Q: The target is a SnoaL-like domain-containing protein from Mycobacteriaceae: MSSVADTVRRYVQLLGSGSADELTALFTHDATVEDPVGSGVRRGHDAIRELYRRIEKQDRAVELLSLHVNGAEAAFLARLTVITDGARISIDGIDVMAFDEHARITSMRAFWSPPG

The starting binder is a nanobody: QVQLQESGGGLVQAGGSLRLSCAASGNIRGIFATGWYRQAPGKERELVASIESSGDTNYADSVKGRFTISRDNAKNTVYLQMNSLKPEDTAVYYCAAIRLEDPRYSRHGLILEFYWGQGTQVTVSS

This is the structural model for those sequences.
């Protein structure tokens, strides 16, 4: 049985180099994603897959900067870097996740702000 | 919707220095990065240096140690200090701002738009 920490590390790895299908498979079928918090809740695999299909075409990297796990919940800081026409765009976001007994993601809430 | 005004180009002898300025106006909220690109005749445009909203900088290998990008937030102006200039630095230099156009998407599906200045010629004579 995979640990919660292993699932977070896998999620970050897949954000950088994986497919939308691989990312979606980490979630339970009725999982929710709110990214960023306040933008509305995506529910279920179809909505979650649609979200992650957007990143498949980006030149991107993701780095896990810190991770804390308490029971079946985790909070982590990750840096997303996107290269566009040679220029680097970086976003630091804090993600909070809850998990089921098999360490699949049941909910994710992301905190980040655009500049200015 | 973002206007960029470049200045500071010109003719200089090899070994000399120039400072380019890029003043931004208009709807400047949501600019993730501002950068300098250059294009020499017959060549593709290339990134020279960029500065993120955080202040983090990035340089092409060919200019590291010679060029410095900086920002004055009070003036909404980005500078490129170019020292130890070489004939190979001869190009039209363009300022570009990379701005978030639609804040409704998650950080993973950002819609970004480039805004370009009109360019300023830098000519380095041997």
């Amino acid at each position: 049985m995979s640990s919660v920490a292993d699932t977070v590390r896998r999620y970050v790895q897949l954000l950088g180099s994986g497919s939308a299908d691989e990312l979606t498979a980490l979630f339970t079928h009725d999982a929710t994603v709110e990214d960023p918090v306040g933008s509305g809740v995506r529910r279920g695999h179809d909505a979650i897959r649609e979200l992650y299909r957007r990143i498949e075409k980006q030149d991107r990297a993701v780095e896990l900067l810190s991770l804390h796990v308490n029971g079946a919940e985790a909070a982590f800081l990750a840096r997303l870097t996107v290269i566009t026409d040679g220029a680097r765009i970086s976003i630091d976001g804090i993600d909070v996740m809850a998990f089921d007994e098999h360490a699949r993601i049941t909910s994710m809430r992301a905190f980040w702000s655009p500049p200015g | 919707q973002v206007q960029l005004q470049e200045s500071g180009g010109g003719l200089v002898q090899a070994g000399g220095s120039l400072r380019l300025s890029c003043a931004a106006s208009g709807n400047i909220r949501g600019i993730f990065a501002t950068g300098w690109y250059r294009q020499a005749p017959g060549k593709e445009r290339e990134l020279v240096a960029s500065i993120e909203s955080s202040g983090d900088t990035n340089y092409a290998d060919s200019v590291k140690g010679r060029f410095t990008i900086s920002r004055d937030n009070a003036k909404n102006t980005v500078y490129l200090q170019m020292n130890s200039l070489k004939p190979e630095d001869t190009a039209v230099y363009y300022c570009a701002a990379i701005r978030l156009e639609d804040p409704r998407y998650s950080r993973h599906g950002l819609i970004l738009e480039f805004y370009w200045g009109q360019g300023t010629q830098v000519t380095v004579s041997s």

Where do they meet?

A: Numbering each chain sequentially, the binder's CDR1, CDR2 and framework meet the target's T84 to I91 stretch and P115. CDR3 reaches across the target's helical L15 and I55, aromatic W112, and acidic D35 and D95. All structures and outcomes here are computed by a model, and real binding may differ.

Q: What does the first trial, L100K in CDR3, do?

A: It ranks far lower than the start and is dropped. L100 rests against target P114, while the lysine version has no reliable pose. A charge may be unwelcome beside this nonpolar patch.

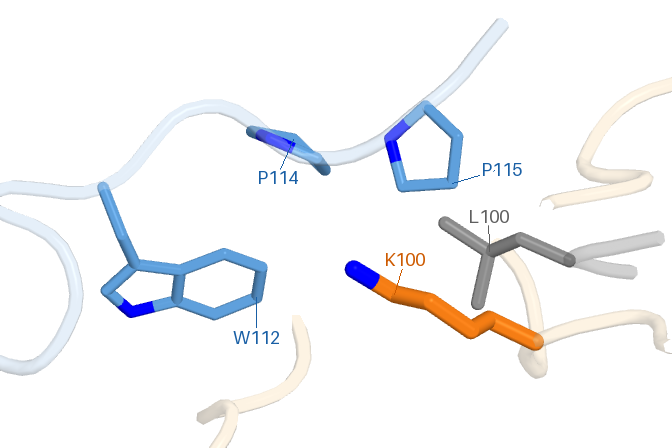
L100K near target W112, P114 and P115, with the old side chain gray, the new one orange and target residues blue. Only one of the repeated predictions is pictured each time, with dashes for its possible hydrogen bonds; the text follows the consensus of the predictions, so the two can differ.

Q: What about F32L in CDR1, with Y105L, G109E and L112F in CDR3?

A: The set outperforms the start in silico and becomes the working design. E109 adds a salt bridge to target R42, and F112 settles against target V82, T84 and I89, a surface leucine only grazed. L32 gives up target I91, and L105 target R54. The new charge pair and broader packing may help, but no change is isolated.

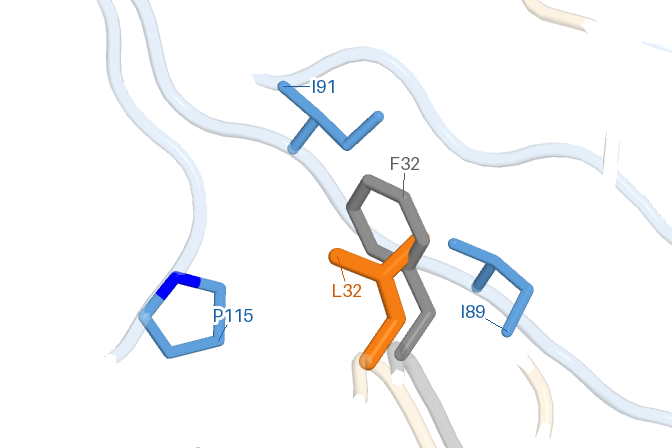
F32L with target I89, I91 and P115.

Q: And E52Y in CDR2 with R107I?

A: The pair is predicted to bind far worse, so it is discarded. Tyrosine loses E52's hydrogen bonds to target S90. Isoleucine still lies against target I91 and W112, but cannot replace R107's salt bridges to target D35 and D95. Either polar loss could matter.

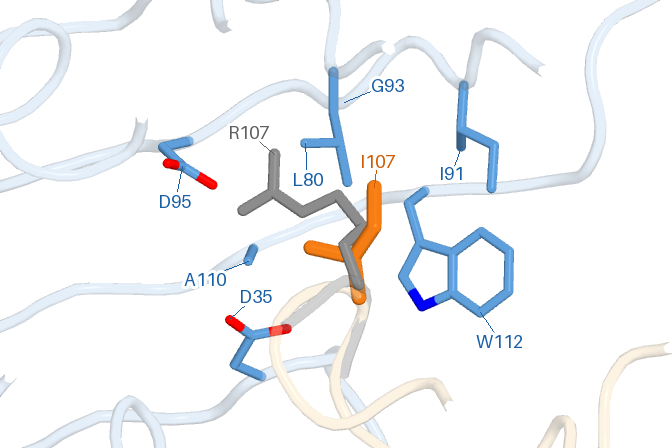
R107I with target D35, I91, D95 and W112.

Q: How does N58D in CDR2 fare with F112G?

A: It ranks lower and is not kept. D58 turns a hydrogen bond with target R88 into a salt bridge, but glycine leaves target V82, T84 and I89 without F112's ring. That lost packing is the likelier cost.

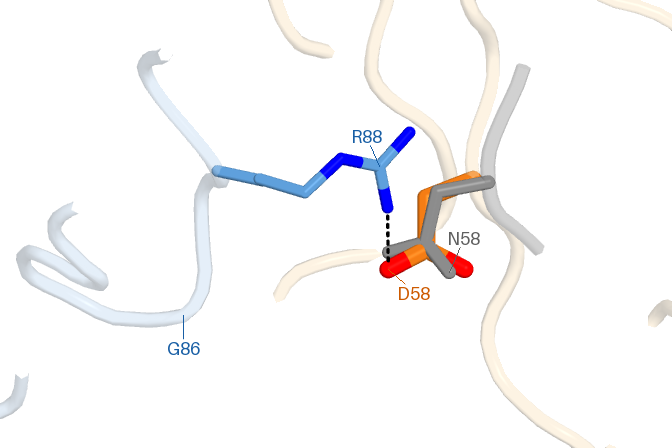
N58D with target G86 and R88.

Q: What happens with I98F in CDR3?

A: The calculation disfavors it, and I98 stays. Phenylalanine keeps target I89 and adds A87, while the binder's F112 loses target T84. The larger ring may crowd its neighbors.

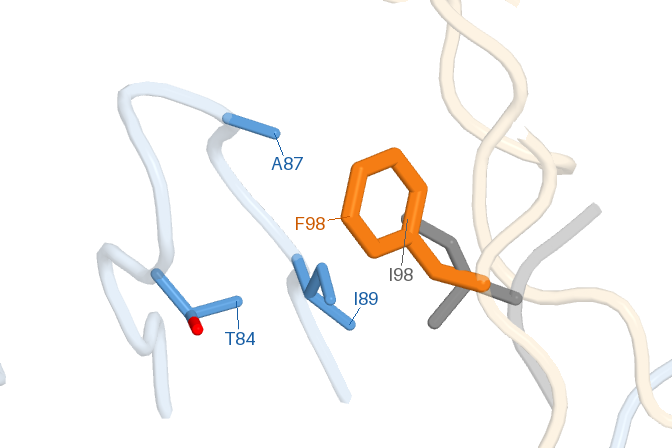
I98F with target T84, A87 and I89.

Q: What about N58D, L105I, E109G and F114T together?

A: They rank about level with the working design, which stands. G109 loses the salt bridge to target R42, while D58 forms one with target R88. I105's backbone hydrogen-bonds to target W112, and T114 to target D85. Gains and losses may cancel.

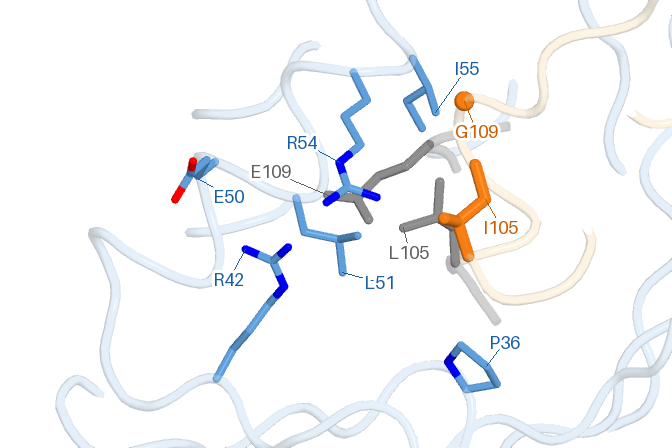
E109G and L105I with target P36, R42, L51 and R54.

Q: And G30A with A33V, both in CDR1?

A: This is a better predicted binder and becomes the working design. V33 sits against target I89, which alanine hardly reached, while A30 loses a backbone hydrogen bond to target P115. CDR3 gains backbone bonds to target W112 and I55. Fuller hydrophobic packing may help, though the two changes are not separated.

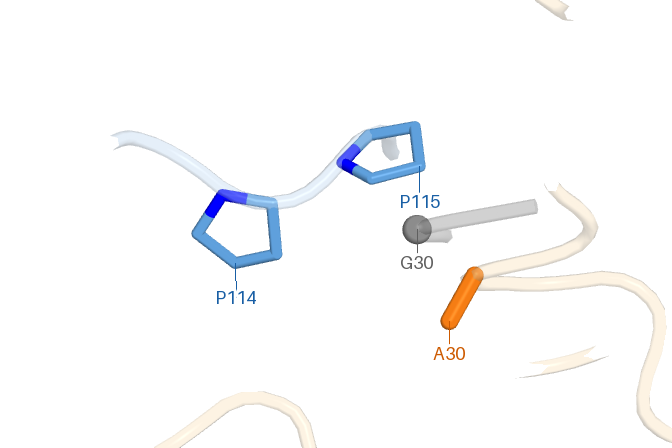
G30A with target P114 and P115.

Q: What do S106T and E109Q do in CDR3?

A: They underperform in silico and are dropped. T106 loses serine's hydrogen bond to target D35, and Q109 trades the salt bridge with target R42 for a hydrogen bond. Both plausibly weaken polar anchoring.

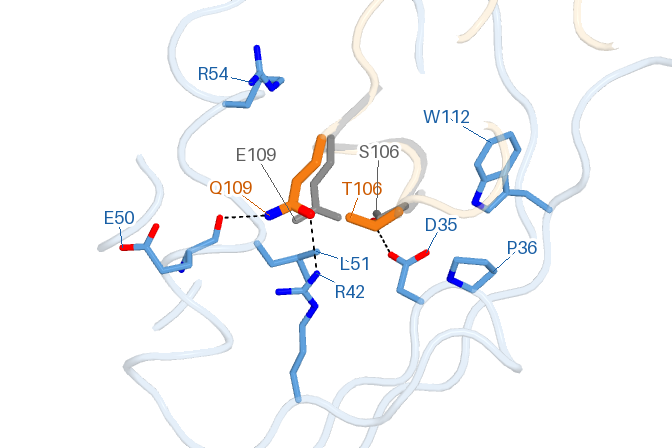
E109Q and S106T with target D35, R42, E50 and L51.

Q: What about L32G, R104G, H108Y and L110T?

A: The group ranks far lower and is set aside. G32 loses the packing against target I89, and T110 only brushes target W112. Y108 touches more nonpolar residues but loses a backbone bond to target I55. Position 104 has little contact either way. Shrinking the two leucines is a plausible cause.

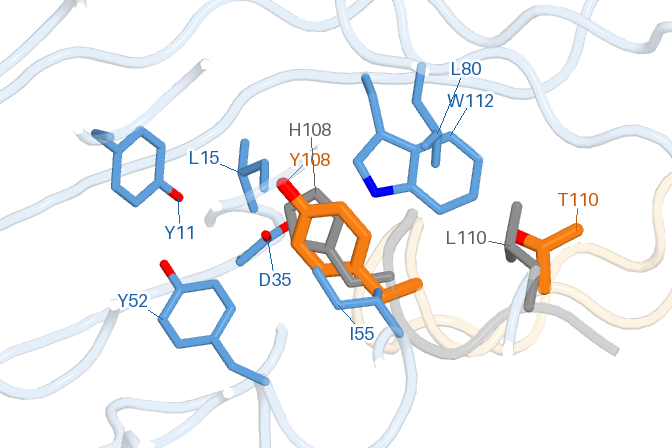
H108Y and L110T with target L15, Y52, I55 and W112.

Q: And I31Y in CDR1?

A: The ranking hardly moves, and I31 stays. Isoleucine only grazes target P115 and tyrosine makes no lasting contact, so this position seems peripheral.

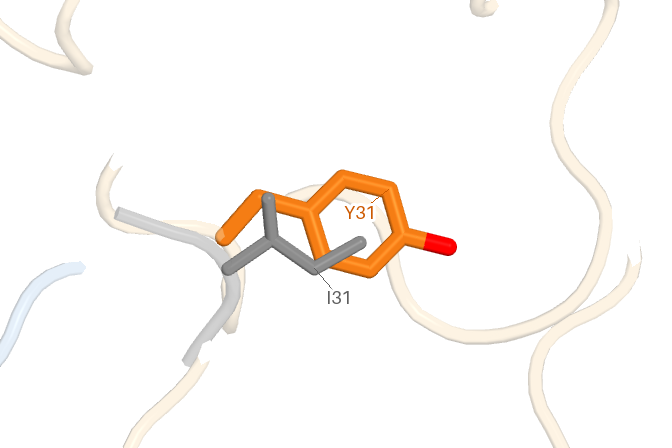
I31Y, with no target residue close enough to draw.

Q: How do V33A, L105T, R107S and F112L fare?

A: They make a poorer predicted binder and are not kept. S107 gives up the salt bridges to target D35 and D95, A33 and L112 lose their packing on target I89, and T105 lacks the backbone bond to target W112. The cost could be shared.

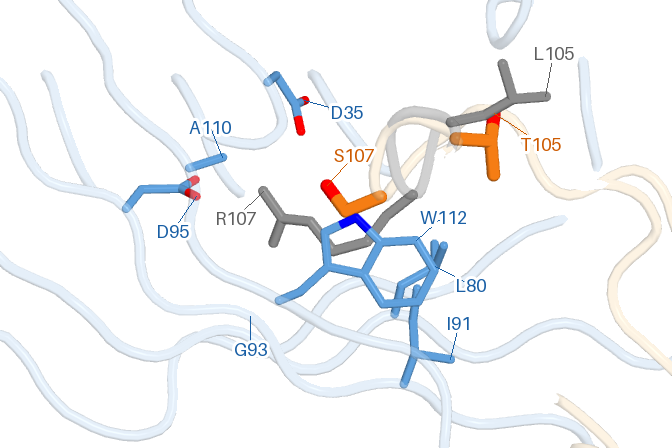
R107S and L105T with target D35, I91, D95 and W112.

Q: What does S106T do alone?

A: It ranks far lower, so serine stays. Threonine touches target L51 but again loses the hydrogen bond to target D35, and the binder's R107 slips off target I91 and G93. The extra methyl probably displaces the loop, which could also explain the earlier result with E109Q.

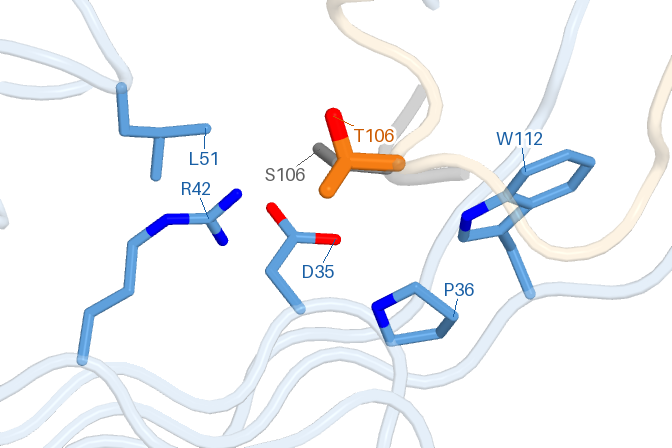
S106T with target D35, L51 and W112.

Q: What about L100P?

A: The calculation favors it, and it joins the working design. Proline gives up leucine's contact with target W112 and makes no steady one of its own. The binder's L32 and F112 gain target I91, while R107 loses its bridge to target D35. Proline may set the loop in a useful shape, and lysine's earlier result probably reflects more than a lost contact.

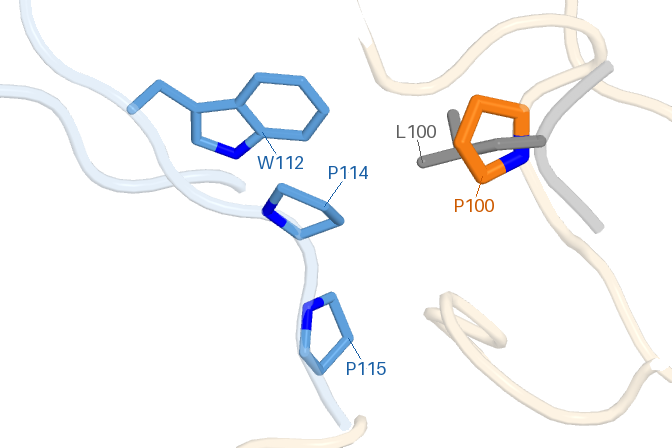
L100P with target W112, P114 and P115.

Q: And A30S?

A: It ranks about the same, so alanine remains. In the working design A30 has regained the backbone bond to target P115. Serine loses it, but the binder's R29 bonds to the backbone of target G116, perhaps compensating.

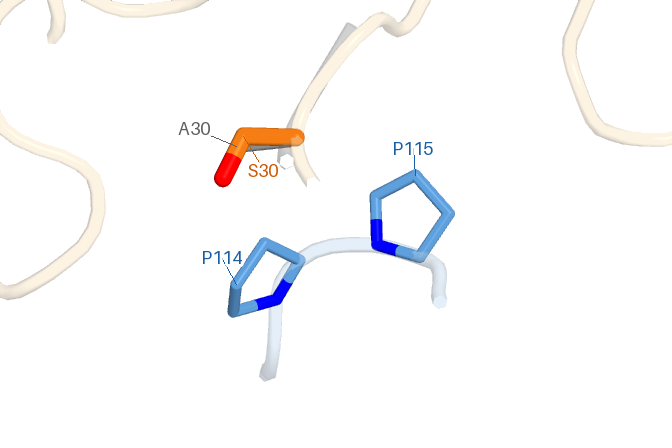
A30S with target P114 and P115.

Q: What happens with S106H?

A: It is predicted to bind far worse and is dropped. Histidine bonds to the backbone of target D35 instead of its side chain and reaches target L51, while the binder's R107 again leaves target G93. As with threonine, the space seems too tight for more than serine.

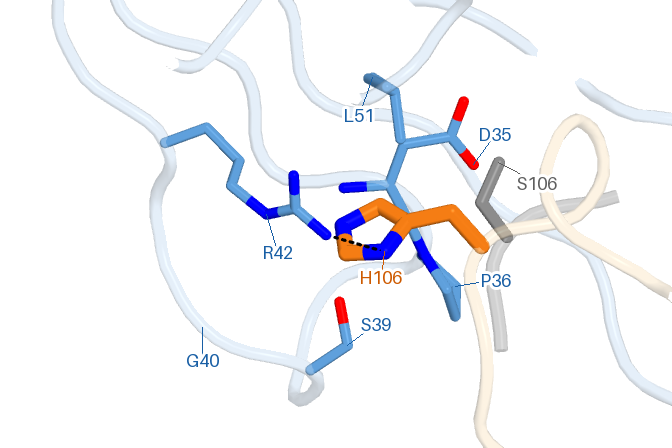
S106H with target D35, R42 and L51.

Q: How about S53T in CDR2 with L110S?

A: The pair underperforms in silico and is not kept. T53 meets target P115 as serine did. S110 loses leucine's packing against target W112 and its backbone bond to target R54, making it the likelier cause.

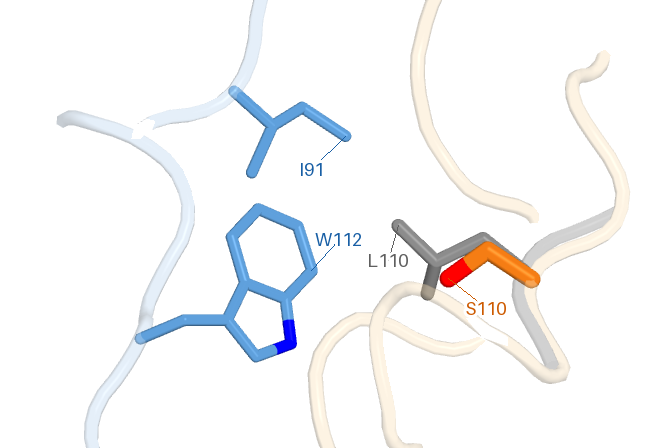
L110S with target I91 and W112.

Q: And L32F, V33D, R104K and I111R?

A: They rank far lower, leaving the working design unchanged. F32 adds target W112 and K104 stays marginal, but D33 abandons target I89, and R111 brings positive charge near target R54. The binder's E52 also loses its bonds to target S90. The two new charges are plausible culprits.

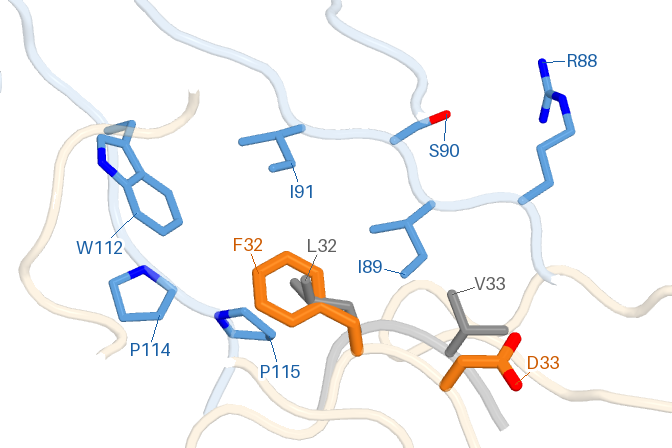
L32F and V33D with target I89, I91, W112 and P115.

Q: Which design is best overall?

A: The one carrying G30A, F32L, A33V, L100P, Y105L, G109E and L112F. It ranks far higher than the start, with a confidently predicted interface: QVQLQESGGGLVQAGGSLRLSCAASGNIRAILVTGWYRQAPGKERELVASIESSGDTNYADSVKGRFTISRDNAKNTVYLQMNSLKPEDTAVYYCAAIRPEDPRLSRHELIFEFYWGQGTQVTVSS

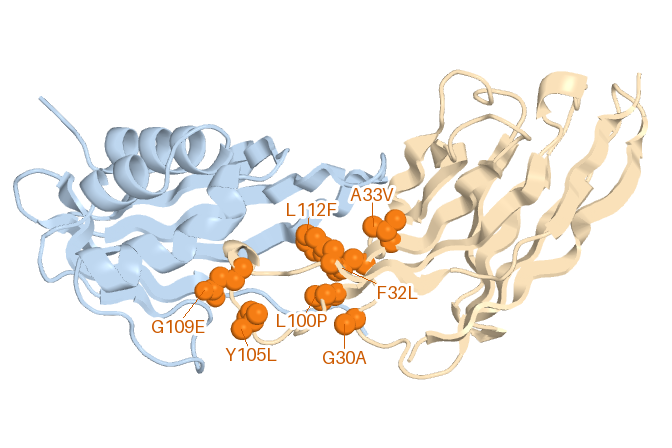
The final complex, target pale blue and binder pale orange, with side chains that differ from the start as orange spheres.

Q: What does this target want from a binder?

A: The predictions favor nonpolar cover over target V82, I89, I91 and W112, supplied by the binder's L32, V33, I98, L110 and F112. They also favor matched polar groups: a small S106 at target D35, R107 at target D95, and E52 at target S90. The binder's H108 lies against the target's helices, and E109 pairs with target R42, though that bridge may be replaceable. Proline suits binder position 100, apparently through loop shape.

The clearest changes to avoid are threonine or histidine at binder position 106, lysine at 100 and phenylalanine at 98. Evidence from combined changes also argues against removing R107, shrinking the nonpolar side chains, or placing an acid beside target I89 or a positive charge beside target R54.